Engineer: What are we looking at, and how does the starting design sit?

Analyst: The target is a SinR family protein from Cystobacterineae, possibly one domain of it. The binder is an antibody Fv, with a heavy chain (HC) and a light chain (LC), each numbered sequentially from its own first residue.

Target sequence: MFYVTYDLRAPGKNYESLWGRLAALGAKRVLESVWAVSVTGTATDVYNHLVPYIDNNDRLLVVNSADSTWTGRTVLADPRTV

Starting design: VH: QVQLVQSGAEVKKPGSSVKVSCKASGGRNINLNISWVRQAPGQGLEWMGWIIAEADKTNYAQKFQGRVIITADESSNTAYMELNSLKSEDTAVYYCAKEPQASYDLSVDDDVDGLGIWGQGTMVTVSS VL: DIVLTQTPLSLPVSLGDQASISCRSSQSLLHSNGKTYLHWYLQKPGQSPKLLIYKVSNRFSGVPDRFSGSGSGTDFTLKISRVEAEDLGVYFCSQVTESLRLTFGAGTKLELK

In silico complex, binder last:
Amino acid sequence: MFYVTYDLRAPGKNYESLWGRLAALGAKRVLESVWAVSVTGTATDVYNHLVPYIDNNDRLLVVNSADSTWTGRTVLADPRTV
Amino acid sequence: QVQLVQSGAEVKKPGSSVKVSCKASGGRNINLNISWVRQAPGQGLEWMGWIIAEADKTNYAQKFQGRVIITADESSNTAYMELNSLKSEDTAVYYCAKEPQASYDLSVDDDVDGLGIWGQGTMVTVSS
Amino acid sequence: DIVLTQTPLSLPVSLGDQASISCRSSQSLLHSNGKTYLHWYLQKPGQSPKLLIYKVSNRFSGVPDRFSGSGSGTDFTLKISRVEAEDLGVYFCSQVTESLRLTFGAGTKLELK
Repeated sequence: MFYVTYDLRAPGKNYESLWGRLAALGAKRVLESVWAVSVTGTATDVYNHLVPYIDNNDRLLVVNSADSTWTGRTVLADPRTV
Repeated sequence: QVQLVQSGAEVKKPGSSVKVSCKASGGRNINLNISWVRQAPGQGLEWMGWIIAEADKTNYAQKFQGRVIITADESSNTAYMELNSLKSEDTAVYYCAKEPQASYDLSVDDDVDGLGIWGQGTMVTVSS
Repeated sequence: DIVLTQTPLSLPVSLGDQASISCRSSQSLLHSNGKTYLHWYLQKPGQSPKLLIYKVSNRFSGVPDRFSGSGSGTDFTLKISRVEAEDLGVYFCSQVTESLRLTFGAGTKLELK
């Protein structure tokens, strides 16, 4: 399982293609800028799959969660459902 | 494989509304990134709008802005399209469609785009 | 909105013919990420549309290799090397903008002479 987090820094840019791509991978939105996704591959593979859909000034971080353990408060979705 | 099953045909009077459902099933972590496309008899395809339920975002074609409302219920894997103030020109088959569910193996998957999965269509007839 | 113009609107063929369908856009379809979201669909009589080609030239799953797509910028072509009876129907091109707005061409009817 991976967590994908971003800082979107292009005012007025439409990021709907990024969110559509995350949804297509079966990702769930955990926080406004954090998604959980369960795919086979490396964190680099996930990163490379998403980088075409962000702007040059944006920040993107992909974290591999080896054991799927998590703790949180008032999340939008349970990351274990991915 | 993911399937989209739509609600049944409807006959409506001008000025009324219709709400068509589109239930997605047959996969794990099915996304509700759903487009709605209509086709009047003997005519081409016309995009109406889409929803990305996971992002809480919608987008509507200009022609339908103000008359169409697209929603989703993630708990039931169902999207809805409501068209208000119906006119006889709204007589059409209404399709829901989505991109194919991605392979969960990114080392071998390609980036498939386009509407690869379509519902069976819902005929809506508007007549006085 | 981006206008897609398909030619011809009707294409009569004999089985075994090569067929070629054009789609021209009112502006370049090349996105800032270097990709082009030009897709082709086939709708057979009484059926929902089916995706054939995505992103200009990629065959969708189950699409025979007699179908090929090509083009760039504003000019795109779908070719069928040897038309079979199952290929008859209406072909649509479509595009998706960077803001995910879709438009379709008017369609090309592939039919027997």

Take every structure and every binding effect here as a computed prediction, not a measurement. In the starting model, HC does most of the work. HC W50, I52, A55 and K57 lie along the target helix around E16, W19 and G20, with A55 also reaching W35. HC E99, D111 and D113 form salt bridges with the target's R21. HC A102, Y104 and L106 pair backbone to backbone with the target's A24 and T40, and L106 also sits among V39, D45, V46 and H49. LC adds N33 and K35 at P52, S99 at N14, and L100 at E16 and S17.

Engineer: Start with HC E54T + HC D113T + LC S99H. What do the old residues touch?

Analyst: E54 rests against the target's A23 and W35, D113 pairs with R21, and S99 meets N14. The design ranks level with the starting one, which stays the current lead. T54 keeps both neighbors, T113 loses the salt bridge, and H99 moves to K13. HC N33 gains an H-bond to the backbone of G20, while HC N31 and A102 lose theirs to A23 and A24. Two other acids near R21 may cover for D113.

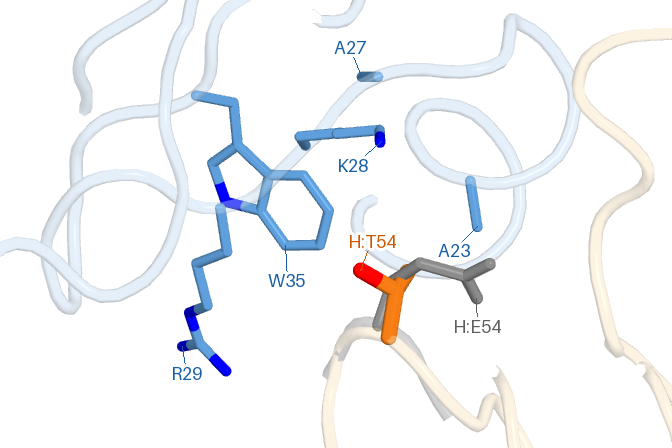
HC E54T near the target's A23, A27, K28, R29 and W35, with the old side chain gray, the new one orange and the target blue. Here and below, any dashes link polar atoms that lie close in one sampled model; a bond that most other predictions lack is treated as absent in the text.

Engineer: And HC R28N + HC I52V?

Analyst: R28 only grazes the target's S38; I52 lies against E16 and G20. The pair ranks worse, so the lead stands. Neither new residue is placed reliably, so new contacts can't be read. Valine is smaller than isoleucine and may fill the helix surface less well, but the two mutations aren't separated.

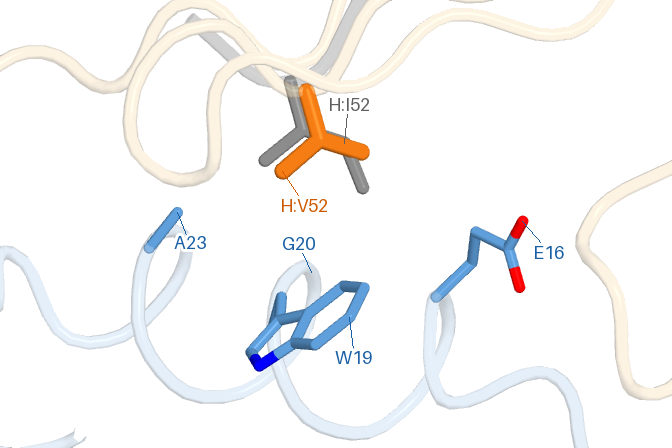
HC I52V beside the target's E16, W19, G20 and A23.

Engineer: What about HC R28Y + HC D111N?

Analyst: R28 has that same slight contact with S38, while D111 forms a salt bridge with R21 and touches H49. The design is predicted to destabilize the complex by a large margin, and the lead is unchanged. The new side chains have no dependable position. Asparagine carries no charge, so it can't replace the salt bridge, which is a likely part of the loss, though Y28 may share it.

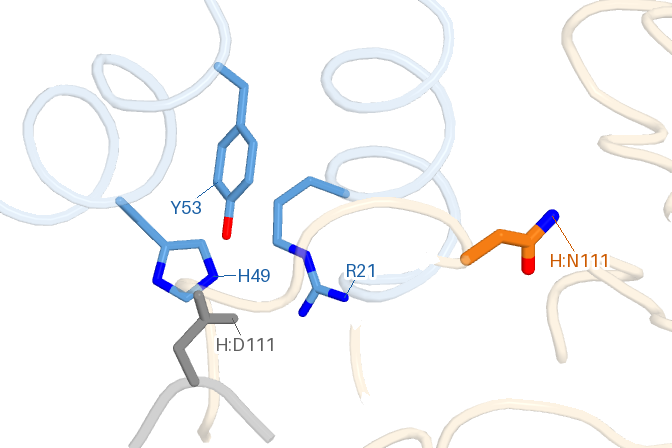
HC D111N laid onto the earlier design's pose, with the target's R21, H49 and Y53.

Engineer: Next, HC N31R + LC L100I.

Analyst: N31 touches the target's A23 and H-bonds to its backbone; L100 covers E16 and S17. Together the mutations are predicted to impair binding, and the lead remains. The model is unsure where either new residue goes. Arginine is much bulkier than asparagine and may not fit so close to A23, but L100I could also contribute.

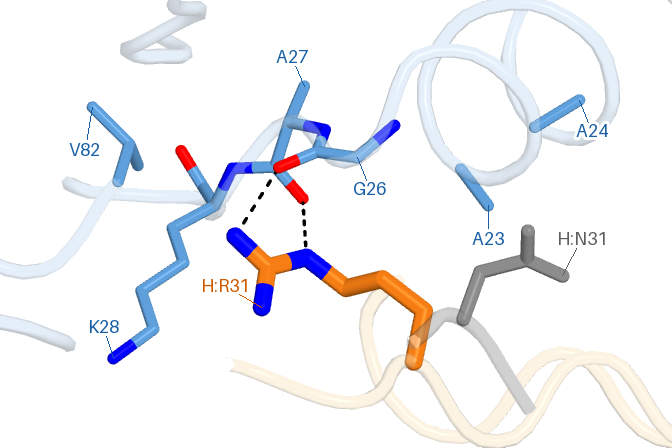
HC N31R around the target's A23, A24, G26, A27, K28 and V82.

Engineer: Then HC R28H + HC I52K + HC Y104F?

Analyst: R28 is again marginal at S38, and I52 meets E16 and G20. Y104 makes two H-bonds to T40, both through its own backbone. This design ranks far worse and isn't carried forward. None of the three can be placed with confidence. Lysine puts a charge where a greasy side chain sat, a plausible cost, but the trio can't be untangled.

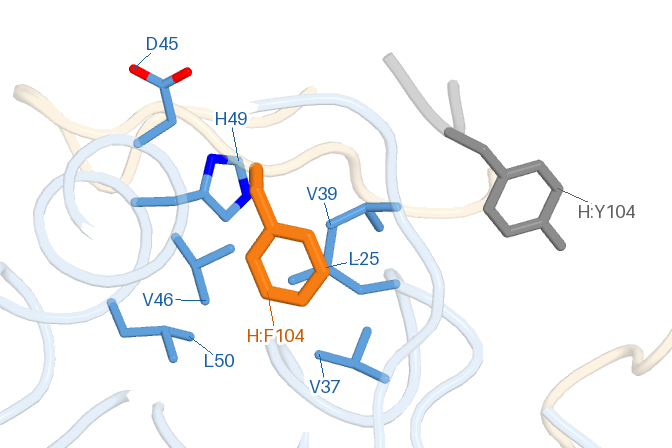
HC Y104F laid onto the earlier design's pose, near the target's L25, V37, V39, D45, V46, H49 and L50.

Engineer: HC A55L + HC K57P + HC Y104W?

Analyst: A55 sits against W19 and W35, and its backbone H-bonds to R29. K57 lies on W19, and Y104 holds T40 through its backbone. The design ranks worse, leaving the lead in place. With the new positions uncertain, the best guess is that leucine is too large for a spot filled by alanine; the other two may matter as well.

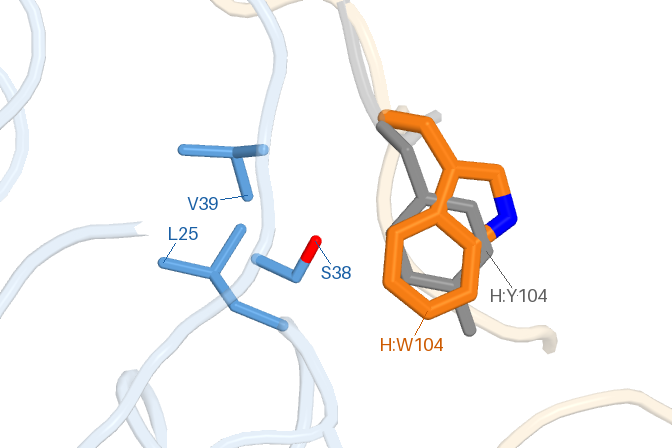
HC Y104W with the target's L25, S38 and V39.

Engineer: Now a single mutation, HC D105L.

Analyst: D105 touches the target's T40. The change is predicted to impair binding, and here the loss belongs to one mutation. The lead holds. L105 has no reliable placement, but swapping a charged side chain for a greasy one beside a polar threonine probably suits the site less.

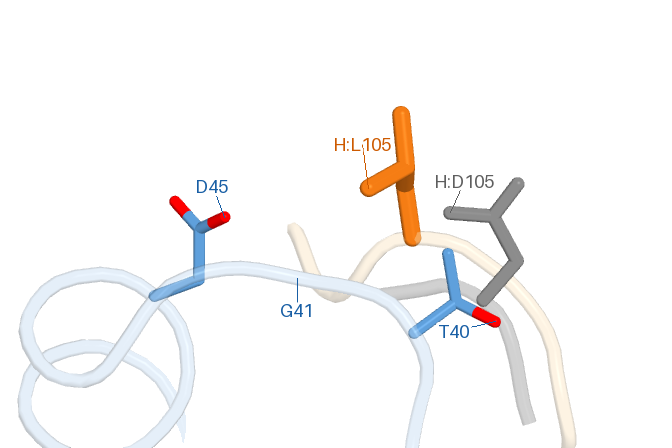
HC D105L near the target's T40, G41 and D45.

Engineer: HC I30T + HC N31S + HC Y104I?

Analyst: I30 has a faint contact with K28, N31 touches A23 and H-bonds to its backbone, and Y104 is tied to T40 by its backbone. Predicted binding doesn't move, and the lead is kept. T30 finds no lasting contact. S31 stays on A23 without the H-bond. I104 keeps its backbone pairing with T40, though D105 loses touch with T40. The tyrosine side chain may therefore matter little.

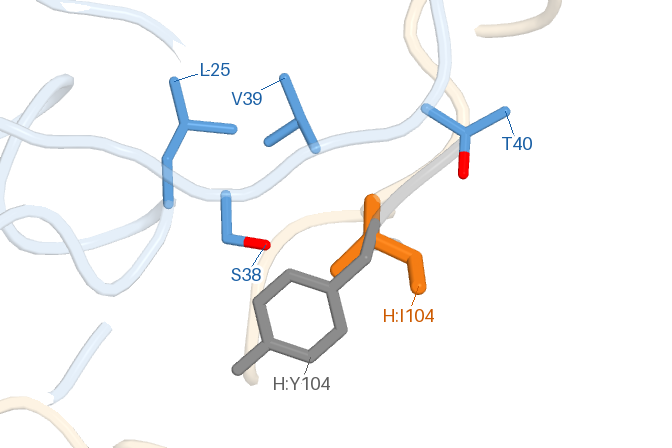
HC Y104I beside the target's L25, S38, V39 and T40.

Engineer: HC E54R + HC D105Y?

Analyst: E54 rests on A23 and W35, and D105 on T40. The pair ranks worse, so it is dropped. Neither replacement is modelled confidently. R54 reverses a charge near the target's own K28 and R29, so repulsion is a reasonable suspicion, but D105Y could be at fault too.

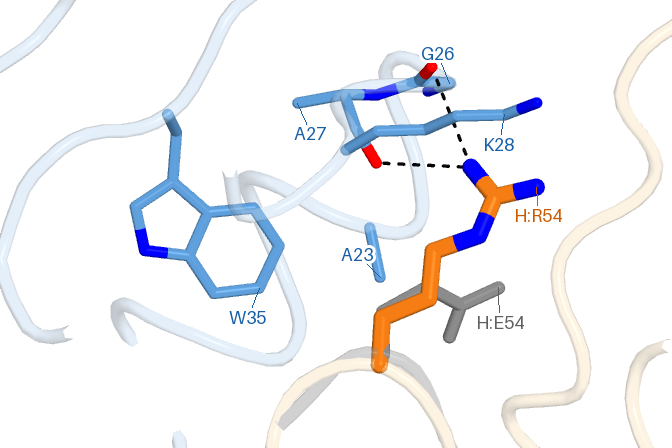
HC E54R with the target's A23, G26, A27, K28 and W35.

Engineer: HC N31H + LC N33S + LC Y37I?

Analyst: HC N31 has its A23 contact and H-bond. LC N33 touches P52 and H-bonds to its backbone, and LC Y37 lightly meets Y53. The design ranks about equal to the lead, which stays. H31 keeps A23 but not the H-bond, S33 has only a weak hold on P52, and I37 loses the target. In exchange, HC N29 H-bonds to the backbone of T81 and LC K35 to Y53, perhaps balancing the losses.

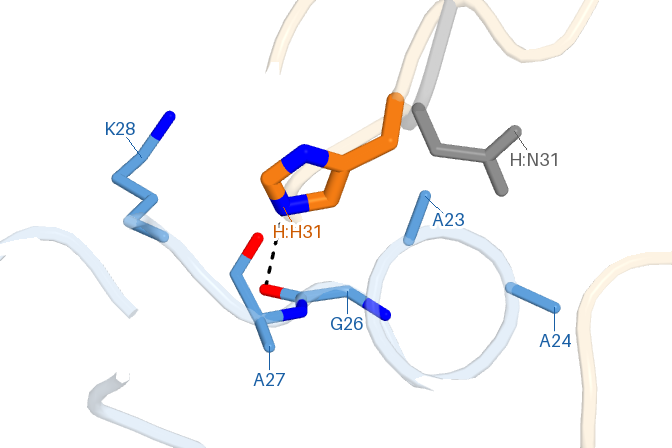
HC N31H around the target's A23, A24, G26, A27 and K28.

Engineer: HC Y104R, on its own?

Analyst: Y104 contacts T40 only through backbone H-bonds. This mutation is predicted to improve binding, and it becomes the current lead. R104 keeps the backbone pairing with T40, and its side chain H-bonds to the backbone of S38 and touches V39. A long, polar arginine likely gives this position a side-chain hold that tyrosine lacked.

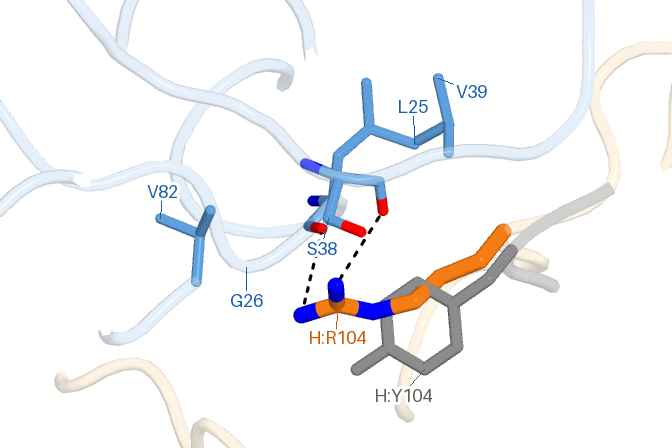
HC Y104R near the target's L25, G26, S38, V39 and V82.

Engineer: On that lead, HC N33F + HC Q101R + LC S32K?

Analyst: HC N33 just meets G20, HC Q101 just meets A24, and LC S32 has no steady contact. The trio is predicted to stabilize the complex strongly and is the new lead. F33 now covers G20, and R101 H-bonds to the backbone of L25. K32 still has no steady partner. HC N29 gains an H-bond to the backbone of G26 and LC Y37 one to Y53, while R104 leaves V39. Phenylalanine's larger greasy surface may help, but credit can't be divided here.

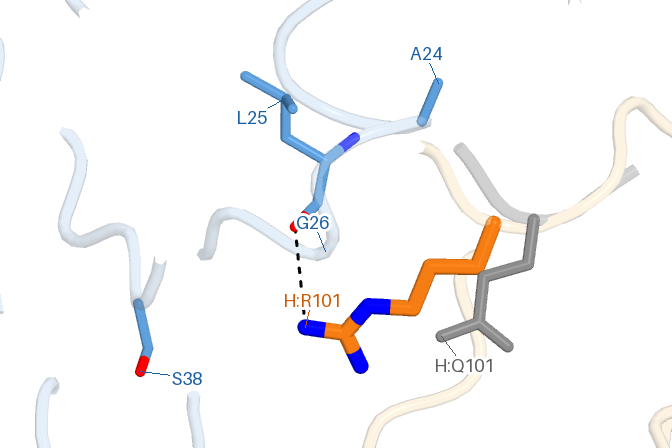
HC Q101R with the target's A24, L25, G26 and S38.

Engineer: HC A55W + HC K57W?

Analyst: A55 touches W19 and W35, and K57 touches W19. The pair ranks far worse, and the lead stays. Oddly, the new residues touch more: W55 meets W19, L22, A23 and W35 and H-bonds to the backbone of A27, while W57 meets E16, W19 and G20. But the whole pose shifts. LC N33 gains an H-bond to Y53, while HC N29 loses its bond to G26, N31 leaves A23 and F33 leaves G20. Two bulky rings probably push the binder off its better fit.

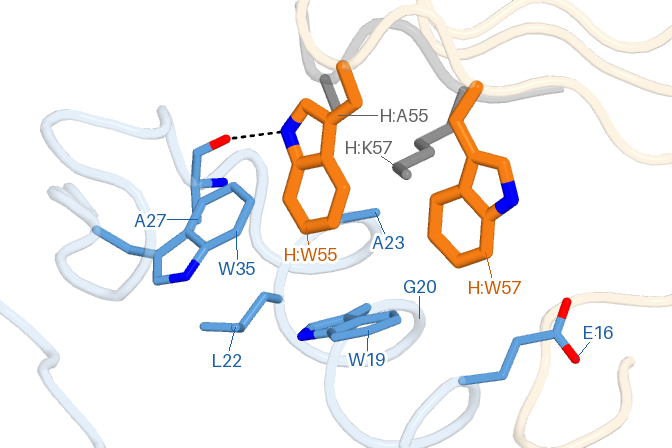
HC A55W + HC K57W, with the old binder laid onto the new pose, near the target's E16, W19, G20, L22, A23, A27 and W35.

Engineer: HC S103T + LC K35R?

Analyst: S103 brushes L25 and V39, and K35 H-bonds to Y53. The ranking is essentially unchanged, and so is the lead. T103 keeps only a light touch on L25. R35 holds Y53 and adds P52, but HC R101 loses its H-bond to L25. Both swaps preserve the chemical character, which fits a neutral result.

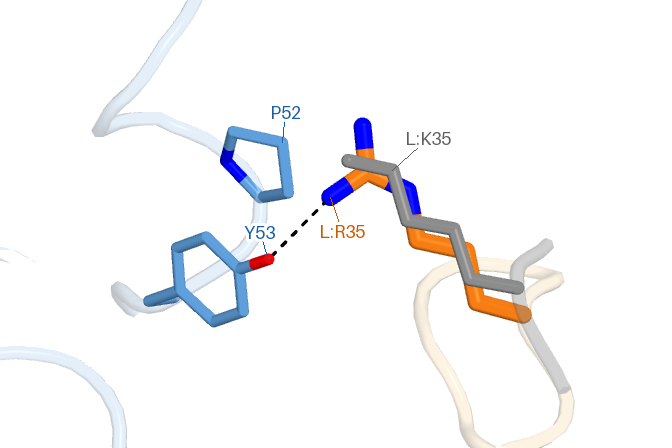
LC K35R beside the target's P52 and Y53.

Engineer: HC I30L + HC F33N + HC D105E?

Analyst: I30 is marginal at K28, F33 covers G20, and D105 touches T40. The design is predicted to destabilize the complex badly, and the lead is retained. L30 gains a backbone H-bond to K28, but N33 and E105 make only weak contacts. HC N29 loses G26, LC N33 loses P52, and LC Y37 loses its bond to Y53. Giving up phenylalanine's greasy surface is a likely contributor, not a proven one.

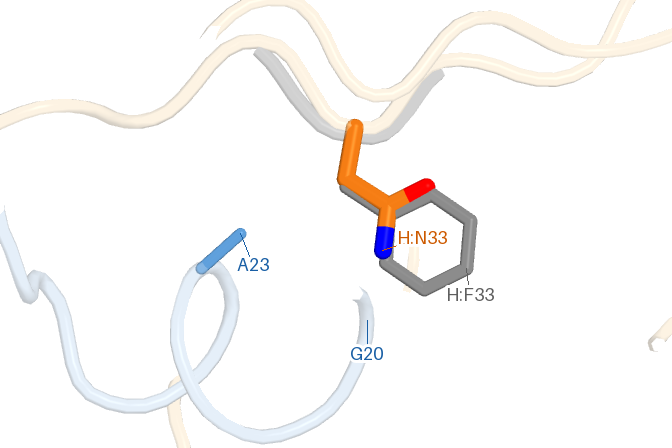
HC F33N near the target's G20 and A23.

Engineer: HC I34V + HC D113Q?

Analyst: I34 has no steady target contact, and D113 forms a salt bridge with R21. The pair ranks better and becomes the current lead. V34 still touches nothing steadily, and Q113 only skims S17 and Y53. R104 regains a backbone H-bond to T40, and D111 trades its H-bond to H49 for one to Y53. D105 leaves T40, and L106 loses its backbone pairing there. These mixed contacts don't clearly explain the gain.

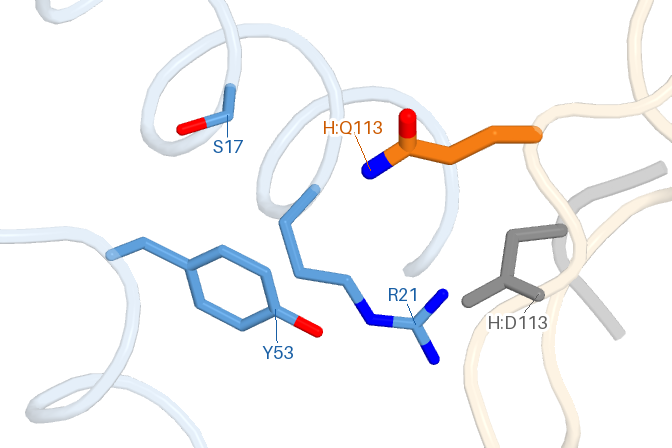
HC D113Q with the target's S17, R21 and Y53.

Engineer: Where does that leave us?

Analyst: That was the last design, and it is the overall best, predicted to bind far better than the start. It carries HC N33F, I34V, Q101R, Y104R and D113Q, plus LC S32K.

Final design: VH: QVQLVQSGAEVKKPGSSVKVSCKASGGRNINLFVSWVRQAPGQGLEWMGWIIAEADKTNYAQKFQGRVIITADESSNTAYMELNSLKSEDTAVYYCAKEPRASRDLSVDDDVQGLGIWGQGTMVTVSS VL: DIVLTQTPLSLPVSLGDQASISCRSSQSLLHKNGKTYLHWYLQKPGQSPKLLIYKVSNRFSGVPDRFSGSGSGTDFTLKISRVEAEDLGVYFCSQVTESLRLTFGAGTKLELK

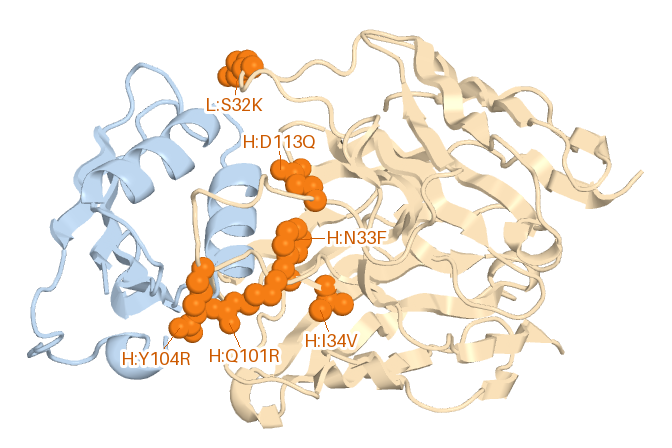
The whole final complex, target pale blue and binder pale orange, with side chains that differ from the start as orange spheres.

Engineer: So what does this target want from a binder?

Analyst: The predictions favor a snug heavy chain. Along the helix, they favor keeping HC I52 greasy, A55 small and K57 as it is; every design changing these ranks worse, though never through one mutation alone. HC F33 over G20 looks valuable: it arrives with a large gain and leaves with a large loss, both times in company.

At the S38 to T40 strand, arginine at HC 104 has the clearest support, because it was tested alone. HC R101 may help by reaching L25's backbone. HC L106 fills the greasy patch by V39 and V46 and was never varied.

Near R21, HC D111 looks worth keeping, while D113 seems replaceable. HC D105 is best left alone, since leucine by itself ranks worse. HC 31 tolerates small or medium polar residues, but arginine there appears only in a losing pair. HC R28 also looks worth keeping, since every design replacing it ranks worse.

Avoid bulk at HC 55 and 57, and be wary of positive charge at HC 54. LC K32 is an open question: it sits near the target's K13, a like charge, and its own effect was never isolated.